Our target is ferredoxin, a small iron-sulfur protein that carries electrons. The site we care about has a hydrophobic patch on a short helix, loops with exposed backbone, a run of acidic side chains, and a second nonpolar patch beside an aspartate.

Here is the target: MVTRVQLDEPRCIAAGQCVMTAPDVFDQRDEDGVAIILEETPAPEHLDAVRDAVAICPAAALHLIDT

And here is our starting design, a helical minibinder of 86 residues: GRGMSADEIVEKVARKFVRRLIRLKTSEEAKRFLRTLKEASIYAIETEPGEKAMAVVKFMIRLIELVEAEAPEEKREIVYDIFINQ

Modelled complex:
């Protein structure tokens, strides 16, 4: 099973909870704070943090897809 | 933020949110962003492990400090109203 993370950019309010929760996988654009996915297929050791980031995103802008 | 300490991440996230807040065109948009952030931050503080909850607390404190130092009066008043008075 391979887990990919996706961002719905229009929904993002630049709250940065994803960066604080999973800093190895997320960052923010300098100009508007919209999330950047550093690791679209996160390493297994980061998956718990990524699932947490998806759950706590205030705008529900992050989604996981299992393949 | 790969390679950054927890405190560096908090500082960076808080600064980027304040920068976006200052650029929002209307009071209603700013209020919506701030209420959404406040609710999410409280939820995270209540549900996350101690280290992550503390990071969210530090983020909220730093956000207020940056708003007081750098934001226009209109935005400062909105933040105060939503975060302090509500």
């Amino acid at each position: 099973m391979v887990t990919r993370v996706q961002l719905d950019e229009p929904r993002c309010i630049a709250a940065g909870q994803c960066v604080m929760t999973a800093p190895d996988v997320f960052d923010q654009r300098d100009e508007d704070g919209v999330a950047i996915i550093l690791e679209e297929t996160p390493a297994p050791e980061h998956l718990d943090a990524v699932r947490d980031a998806v759950a706590i995103c205030p705008a529900a802008a992050l989604h996981l897809i299992d393949t | 933020g790969r390679g950054m300490s927890a405190d560096e991440i908090v500082e960076k996230v808080a600064r980027k949110f304040v920068r976006r807040l200052i650029r929002l065109k209307t009071s209603e948009e700013a209020k919506r962003f701030l209420r959404t952030l406040k609710e999410a931050s409280i939820y995270a503080i209540e549900t996350e492990p101690g280290e992550k909850a503390m990071a969210v607390v530090k983020f909220m404190i730093r956000l207020i400090e940056l708003v007081e130092a750098e934001a226009p009066e209109e935005k400062r008043e909105i933040v105060y109203d939503i975060f302090i008075n509500q």

All the structures and binding outcomes that follow are computed, not measured. We compare each candidate with the incumbent, the best design so far.

## Candidate 1: R2N and K52H

We begin with R2N in the binder's N-terminal loop and K52H in helix 3. Predicted affinity falls steeply. In the incumbent, Arg2 and Lys52 form salt bridges with target Glu39 and Asp52, respectively. Giving up positive charge against this acidic surface may be the cost, but the variant cannot be placed reliably and we cannot separate the edits. We keep neither.

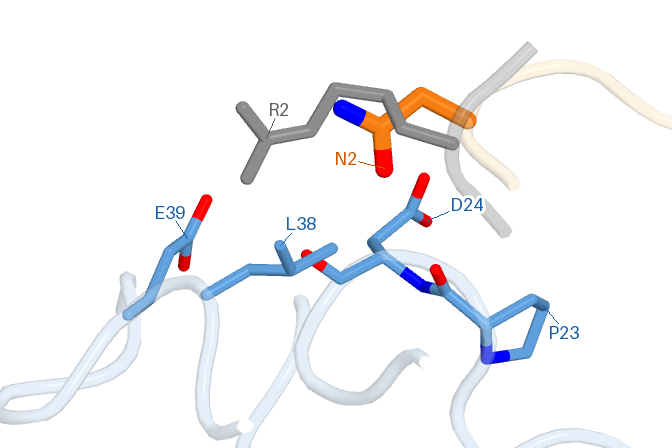
R2N is shown with the old side chain gray, the new one orange, and target Pro23, Asp24, Leu38 and Glu39 blue. Dashes in these pictures mark polar contacts in a single prediction; the text goes by what most predictions agree on, which may be fewer bonds.

## Candidate 2: G1Y and R20I

G1Y at the N-terminus, with R20I in helix 1, is predicted to be harmful. Binder Gly1 and Arg20 normally hydrogen-bond to the backbone of target Phe26 and Cys12, respectively. An isoleucine side chain cannot make such a bond, and tyrosine may crowd the terminus, though we have no trustworthy structure to check. The incumbent stays.

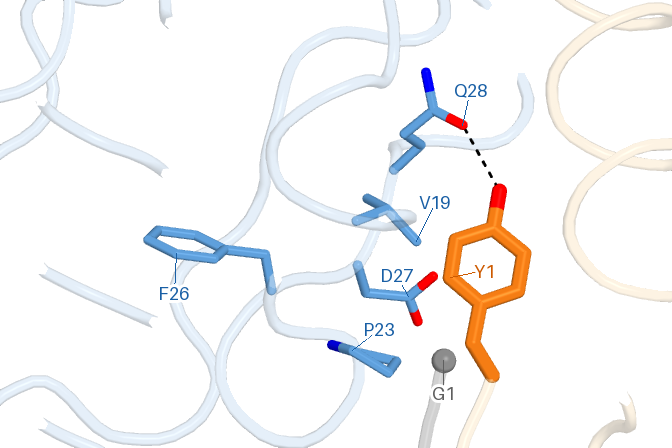
G1Y appears with target Val19, Pro23, Phe26, Asp27 and Gln28.

## Candidate 3: F17M and F59Q

Next come F17M in helix 1 and F59Q in helix 3, and predicted affinity hardly moves. Binder Phe17 only grazes the target loop from Ile13 to Ala15, whereas methionine rests against Ala15. Binder Gln59 lies on target Met20, as the phenylalanine does, so an aromatic ring seems dispensable there. Neither edit is adopted.

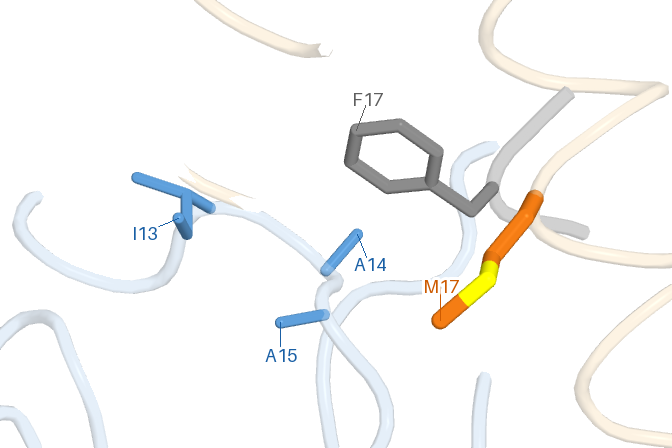
F17M is drawn beside target Ile13, Ala14 and Ala15.

## Candidate 4: T36Y

With T36Y in helix 2, predicted affinity falls. The binder's small Thr36 fits against target Ile13 and Pro58. A tyrosine ring is plausibly too bulky for that space, although the variant's position on the target is uncertain. We keep threonine.

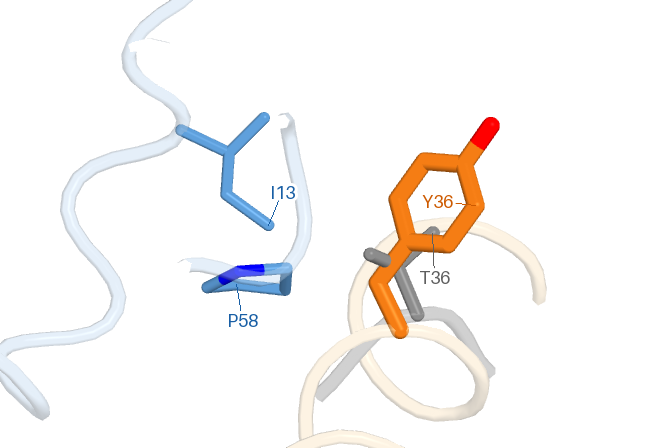
T36Y is shown with target Ile13 and Pro58.

## Candidate 5: I9A

Now take I9A in helix 1. Predicted affinity rises sharply. Binder Ile9 touches target Val19, Met20 and Pro23, while alanine reaches only Pro23. But look at the rest of the binder: Val10 now meets target Met20, Gly3 hydrogen-bonds to target Asp24, and Arg20 to the backbone of target Ala14. Despite some lost packing along helix 2, the smaller side chain seems to let helix 1 seat better. This becomes the incumbent.

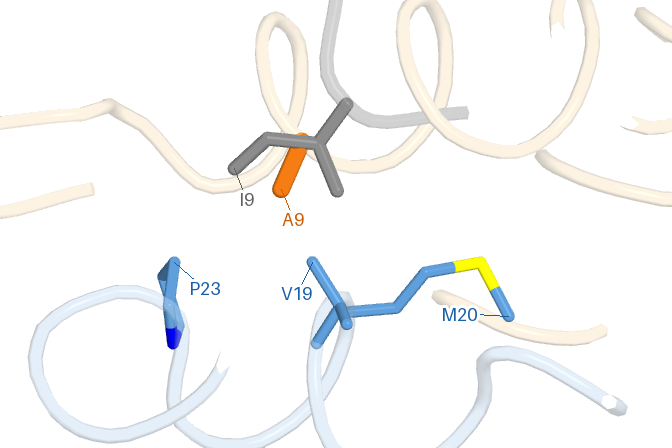
I9A appears alongside target Val19, Met20 and Pro23.

## Candidate 6: A44W

A44W, in helix 2, is predicted to be harmless, with no gain either. Both alanine and tryptophan lean on target Ile56. The binder shifts, bringing its Phe33 onto target Ile13 while its Ala9 leaves target Pro23. The extra bulk apparently trades one contact for another, and we stay with alanine.

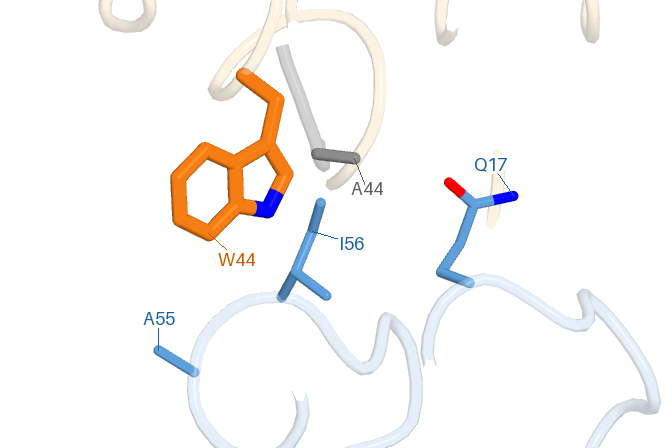
A44W is drawn with target Gln17, Ala55 and Ile56.

## Candidate 7: R20Y and K52R

Pairing R20Y in helix 1 with K52R in helix 3 brings a large fall in predicted affinity. The incumbent's Arg20 bonds to the backbone of target Ala14 and lies against Asp32, while its Lys52 pairs with target Asp52. Since K52R preserves the charge, we might suspect the tyrosine, but neither edit is isolated and no dependable complex emerges. Both are dropped.

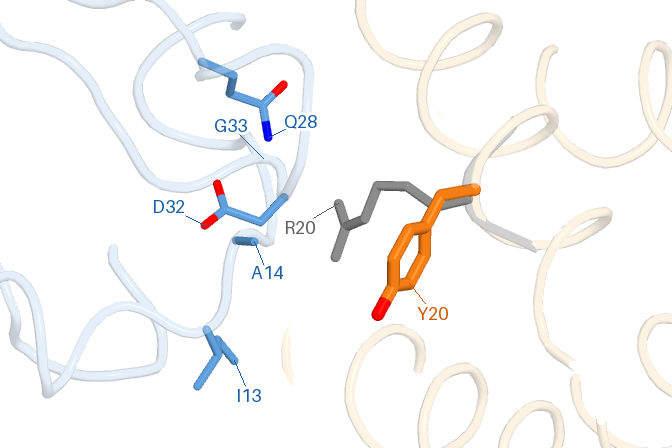
R20Y, laid onto the earlier design's pose, is shown with target Ile13, Ala14, Gln28, Asp32 and Gly33.

## Candidate 8: E48L

E48L, in the loop after helix 2, is predicted to be harmful. Binder Glu48 sits near target Asp52, a like charge. Leucine removes that repulsion and contacts both Asp52 and Ile56, which sounds attractive. However, binder Tyr43 comes off target Cys57 and Pro58, and binder Lys52 loses its packing against Asp52. Those losses may outweigh the gain in this design. The incumbent stands.

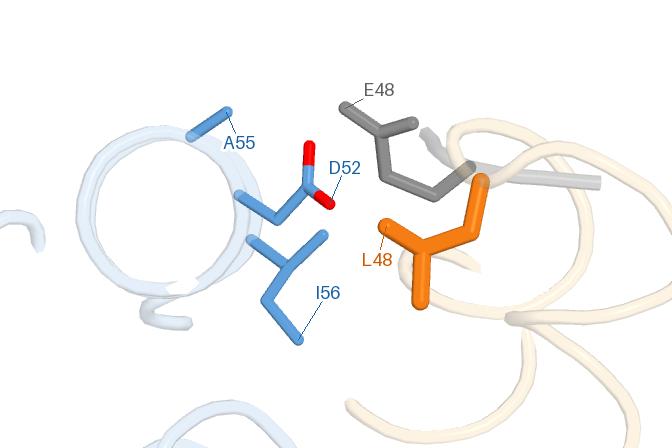
E48L appears with target Asp52, Ala55 and Ile56.

## Candidate 9: F17Q

With F17Q in helix 1, predicted affinity rises. Binder Phe17 has no lasting contact with the target, but glutamine hydrogen-bonds to the backbone of target Ala14 and Ala15. The likely lesson is that a loop of nonpolar residues can still want a polar partner, because its backbone is exposed. Binder Arg20 also gains a bond to the backbone of target Asp32. We carry F17Q forward.

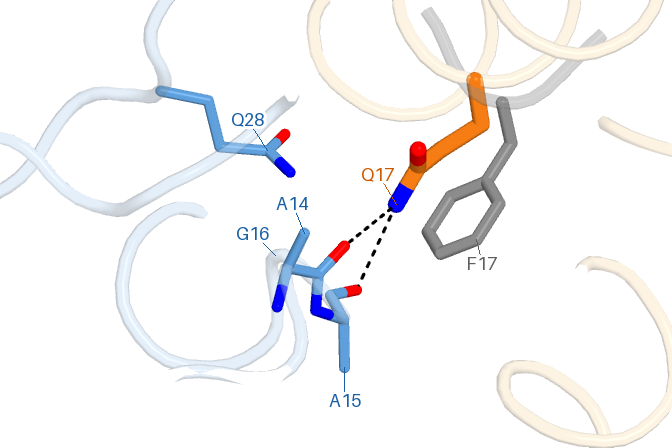
F17Q is shown beside target Ala14, Ala15, Gly16 and Gln28.

## Candidate 10: K12H and K31Y

K12H in helix 1 and K31Y in helix 2 are together predicted to be helpful. The salt bridge from binder Lys12 to target Asp27 becomes a hydrogen bond from histidine. Binder position 31 has no stable target contact before or after. These contacts don't explain the gain or tell us which edit supplies it. Both join the incumbent.

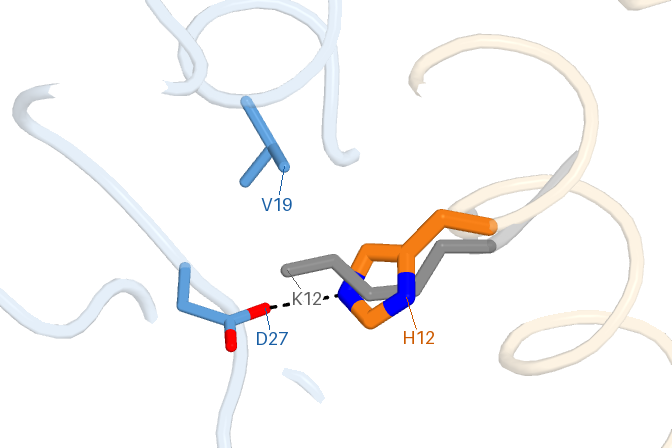
K12H is drawn with target Val19 and Asp27.

## Candidate 11: R2M and E48Q

Two loop edits, R2M and E48Q, leave predicted affinity about level. Binder Met2 gives up arginine's hydrogen bonds and its salt bridge to target Asp27, but still lies against Asp27 and Leu38. Binder Gln48 stays on target Ile56 and removes the repulsion with Asp52. The effects may cancel, or both may be small. We keep the incumbent.

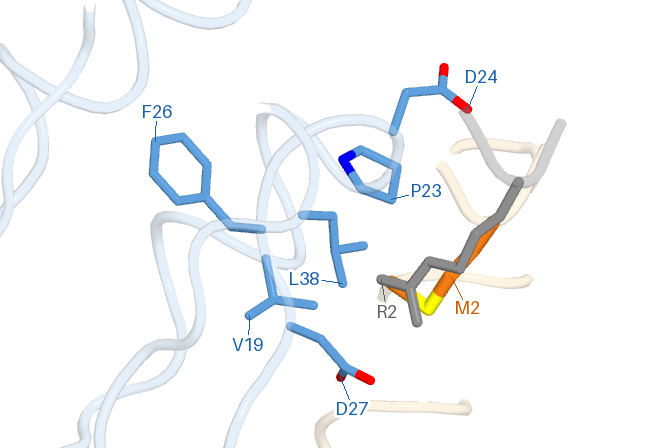
R2M appears among target Pro23, Asp24, Phe26, Asp27 and Leu38.

## Candidate 12: Y43F and P49K

Y43F in helix 2 and P49K in the following loop are predicted to be neutral. Phenylalanine covers target Ile56 and Pro58 just as tyrosine does, suggesting that the hydroxyl adds little. Neither residue at binder position 49 engages the target, and we retain neither edit.

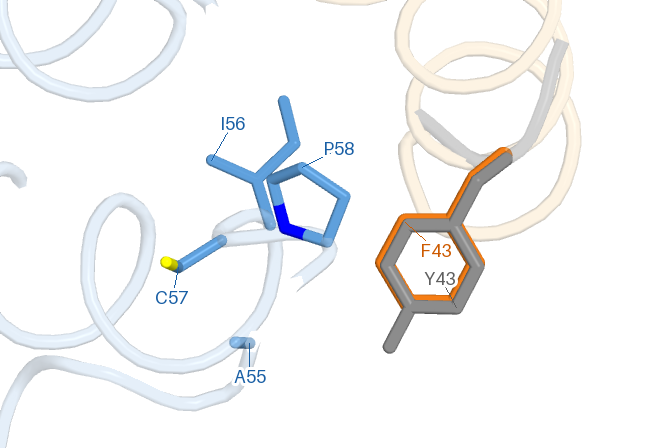
Y43F is shown with target Ala55, Ile56, Cys57 and Pro58.

## Candidate 13: Y43F and E51P

Here Y43F comes with E51P in helix 3, and predicted affinity holds steady. The binder's ring keeps target Ile56 and Pro58 and adds Cys57, while its position 51 stays out of the interface. The added packing brings no evident benefit, so the incumbent remains.

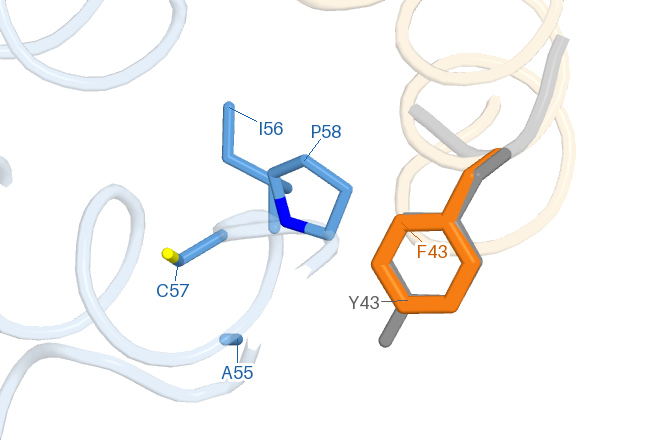
Y43F is drawn beside the target stretch from Ala55 to Pro58.

## Candidate 14: E48L and V56P

Now we combine the loop edit E48L with V56P in helix 3. Predicted affinity rises. Binder Leu48 again replaces a repulsion with packing against target Asp52 and Ile56, while binder Pro56 merely brushes target Gln17. Along helix 2, Ser41 gains a hydrogen bond to target Gln17, and Tyr43 and Thr47 engage target Ala55.

Recall that E48L alone is predicted to be harmful in an earlier incumbent. Proline may adjust how the helices sit, or the edits adopted since may matter. We carry both forward.

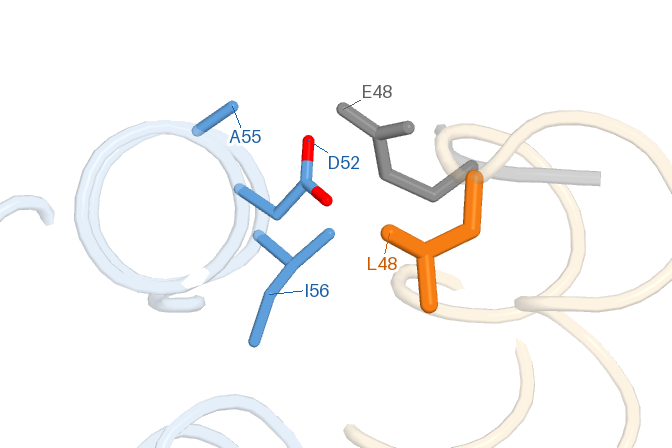
E48L is shown alongside target Asp52, Ala55 and Ile56.

## Candidate 15: P49K and E70N

P49K in the loop after helix 2, with E70N in helix 3, makes little difference to predicted affinity. Neither position holds a contact with the target before or after, which probably explains it. The binder's N-terminus rearranges its backbone bonds, and we leave both edits behind.

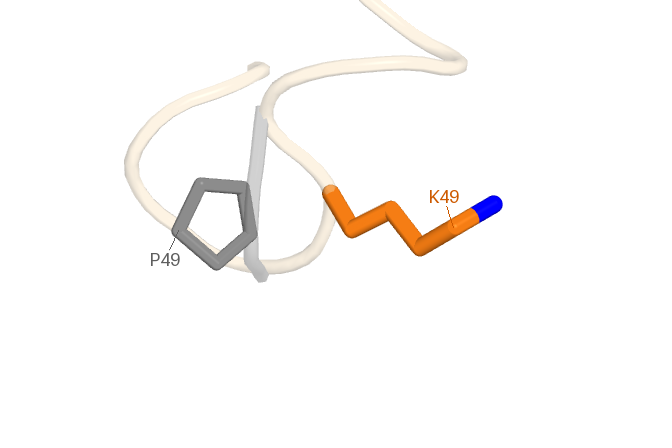
P49K is shown with no target residue near enough to draw.

## Candidate 16: R2V and Y43G

R2V near the N-terminus and Y43G in helix 2 are predicted to be harmless. Yet valine loses arginine's hydrogen bonds and its salt bridge to target Asp27, and glycine abandons target Ala55, Ile56 and Pro58. The contacts don't account for this tolerance; perhaps both side chains contribute less than they appear to. With no gain, the incumbent stays.

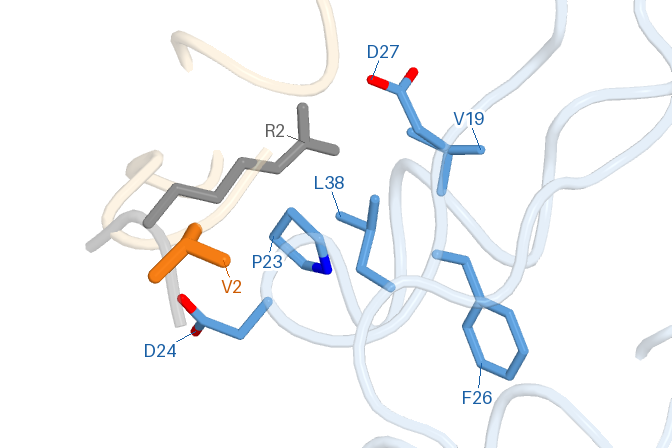
R2V appears with target Pro23, Asp24, Phe26, Asp27 and Leu38.

## Candidate 17: Y43F and A44S

With Y43F and A44S, neighbours in helix 2, predicted affinity is essentially unchanged. Binder Phe43 loses tyrosine's bond to the backbone of target Ala55, while binder Ser44 gains one to target Gln17. Both still touch target Ile56. This may be an even exchange, and we don't adopt it.

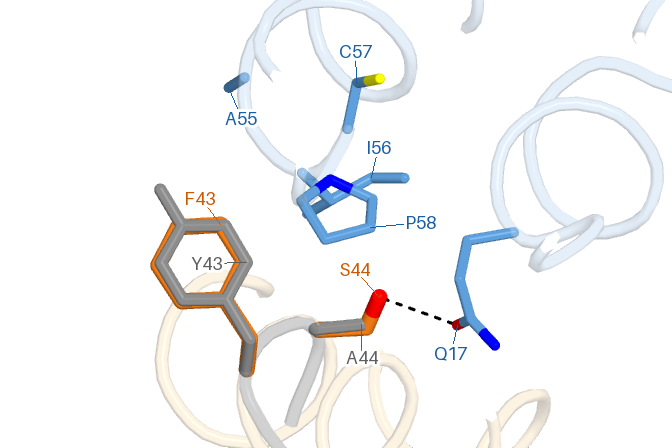
Y43F and A44S are drawn with target Gln17, Ala55, Ile56, Cys57 and Pro58.

## Candidate 18: A55E

A55E, in helix 3, is predicted to be neutral. Alanine and glutamate both only skim target Met20, so the new charge probably remains in solvent. We keep alanine.

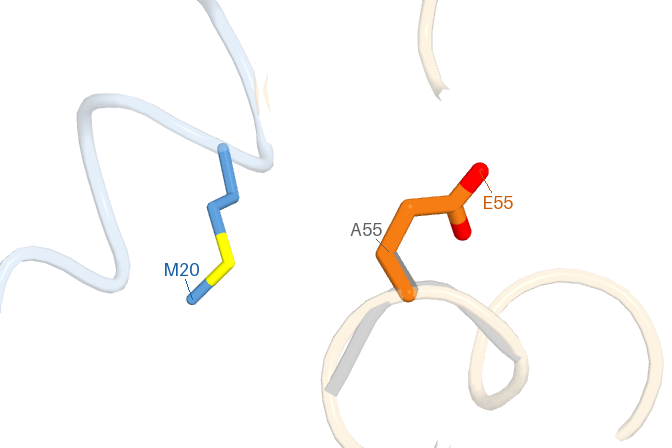
A55E is shown with target Met20.

## What this target wants

The best design overall is candidate 14, which carries I9A, K12H, F17Q, K31Y, E48L and V56P. Its predicted affinity is far above that of the start, and its interface is modelled with confidence.

Here is its sequence: GRGMSADEAVEHVARKQVRRLIRLKTSEEAYRFLRTLKEASIYAIETLPGEKAMAPVKFMIRLIELVEAEAPEEKREIVYDIFINQ

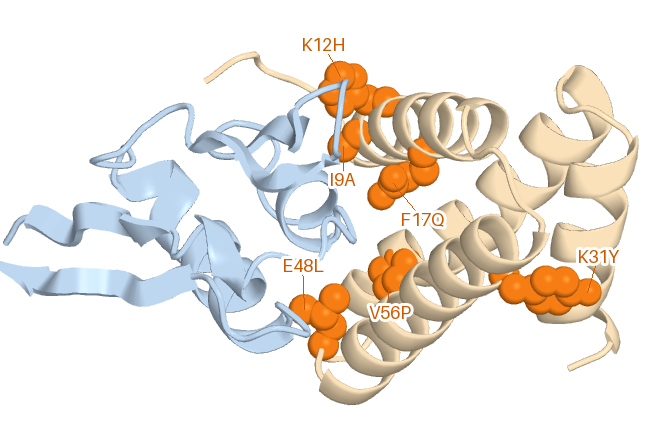
The whole final complex is shown with the target pale blue, the binder pale orange, and side chains that differ from the start as orange spheres.

So what do the predictions favor? The clearest preferences lie on binder helix 1: a small residue at position 9, beside Val13 on the hydrophobic patch around target Met20, and a hydrogen-bonding glutamine at 17, facing the backbone of target Ala14 and Ala15. Around them, binder His12, Lys16, Arg19, Arg20 and Arg23 offer polar and positive groups to the target's acidic stretch from Asp27 to Asp32.

Across the site, the favored design has compact Thr36 against target Ile13, nonpolar Ala44 and Leu48 against target Ile56, and Lys52 paired with target Asp52. The binder's Leu48 is favored only in the company of Pro56 and the other adopted edits. Binder positions 43, 44, 49, 55 and 59 appear tolerant, as does position 2 in the later designs.

The predictions argue against a bulky ring at binder position 36, and for caution in replacing Gly1, Arg20 or Lys52, though that evidence comes only from paired edits. Above all, they favor side chains that leave the helices room to settle and give the target's exposed backbone a polar partner.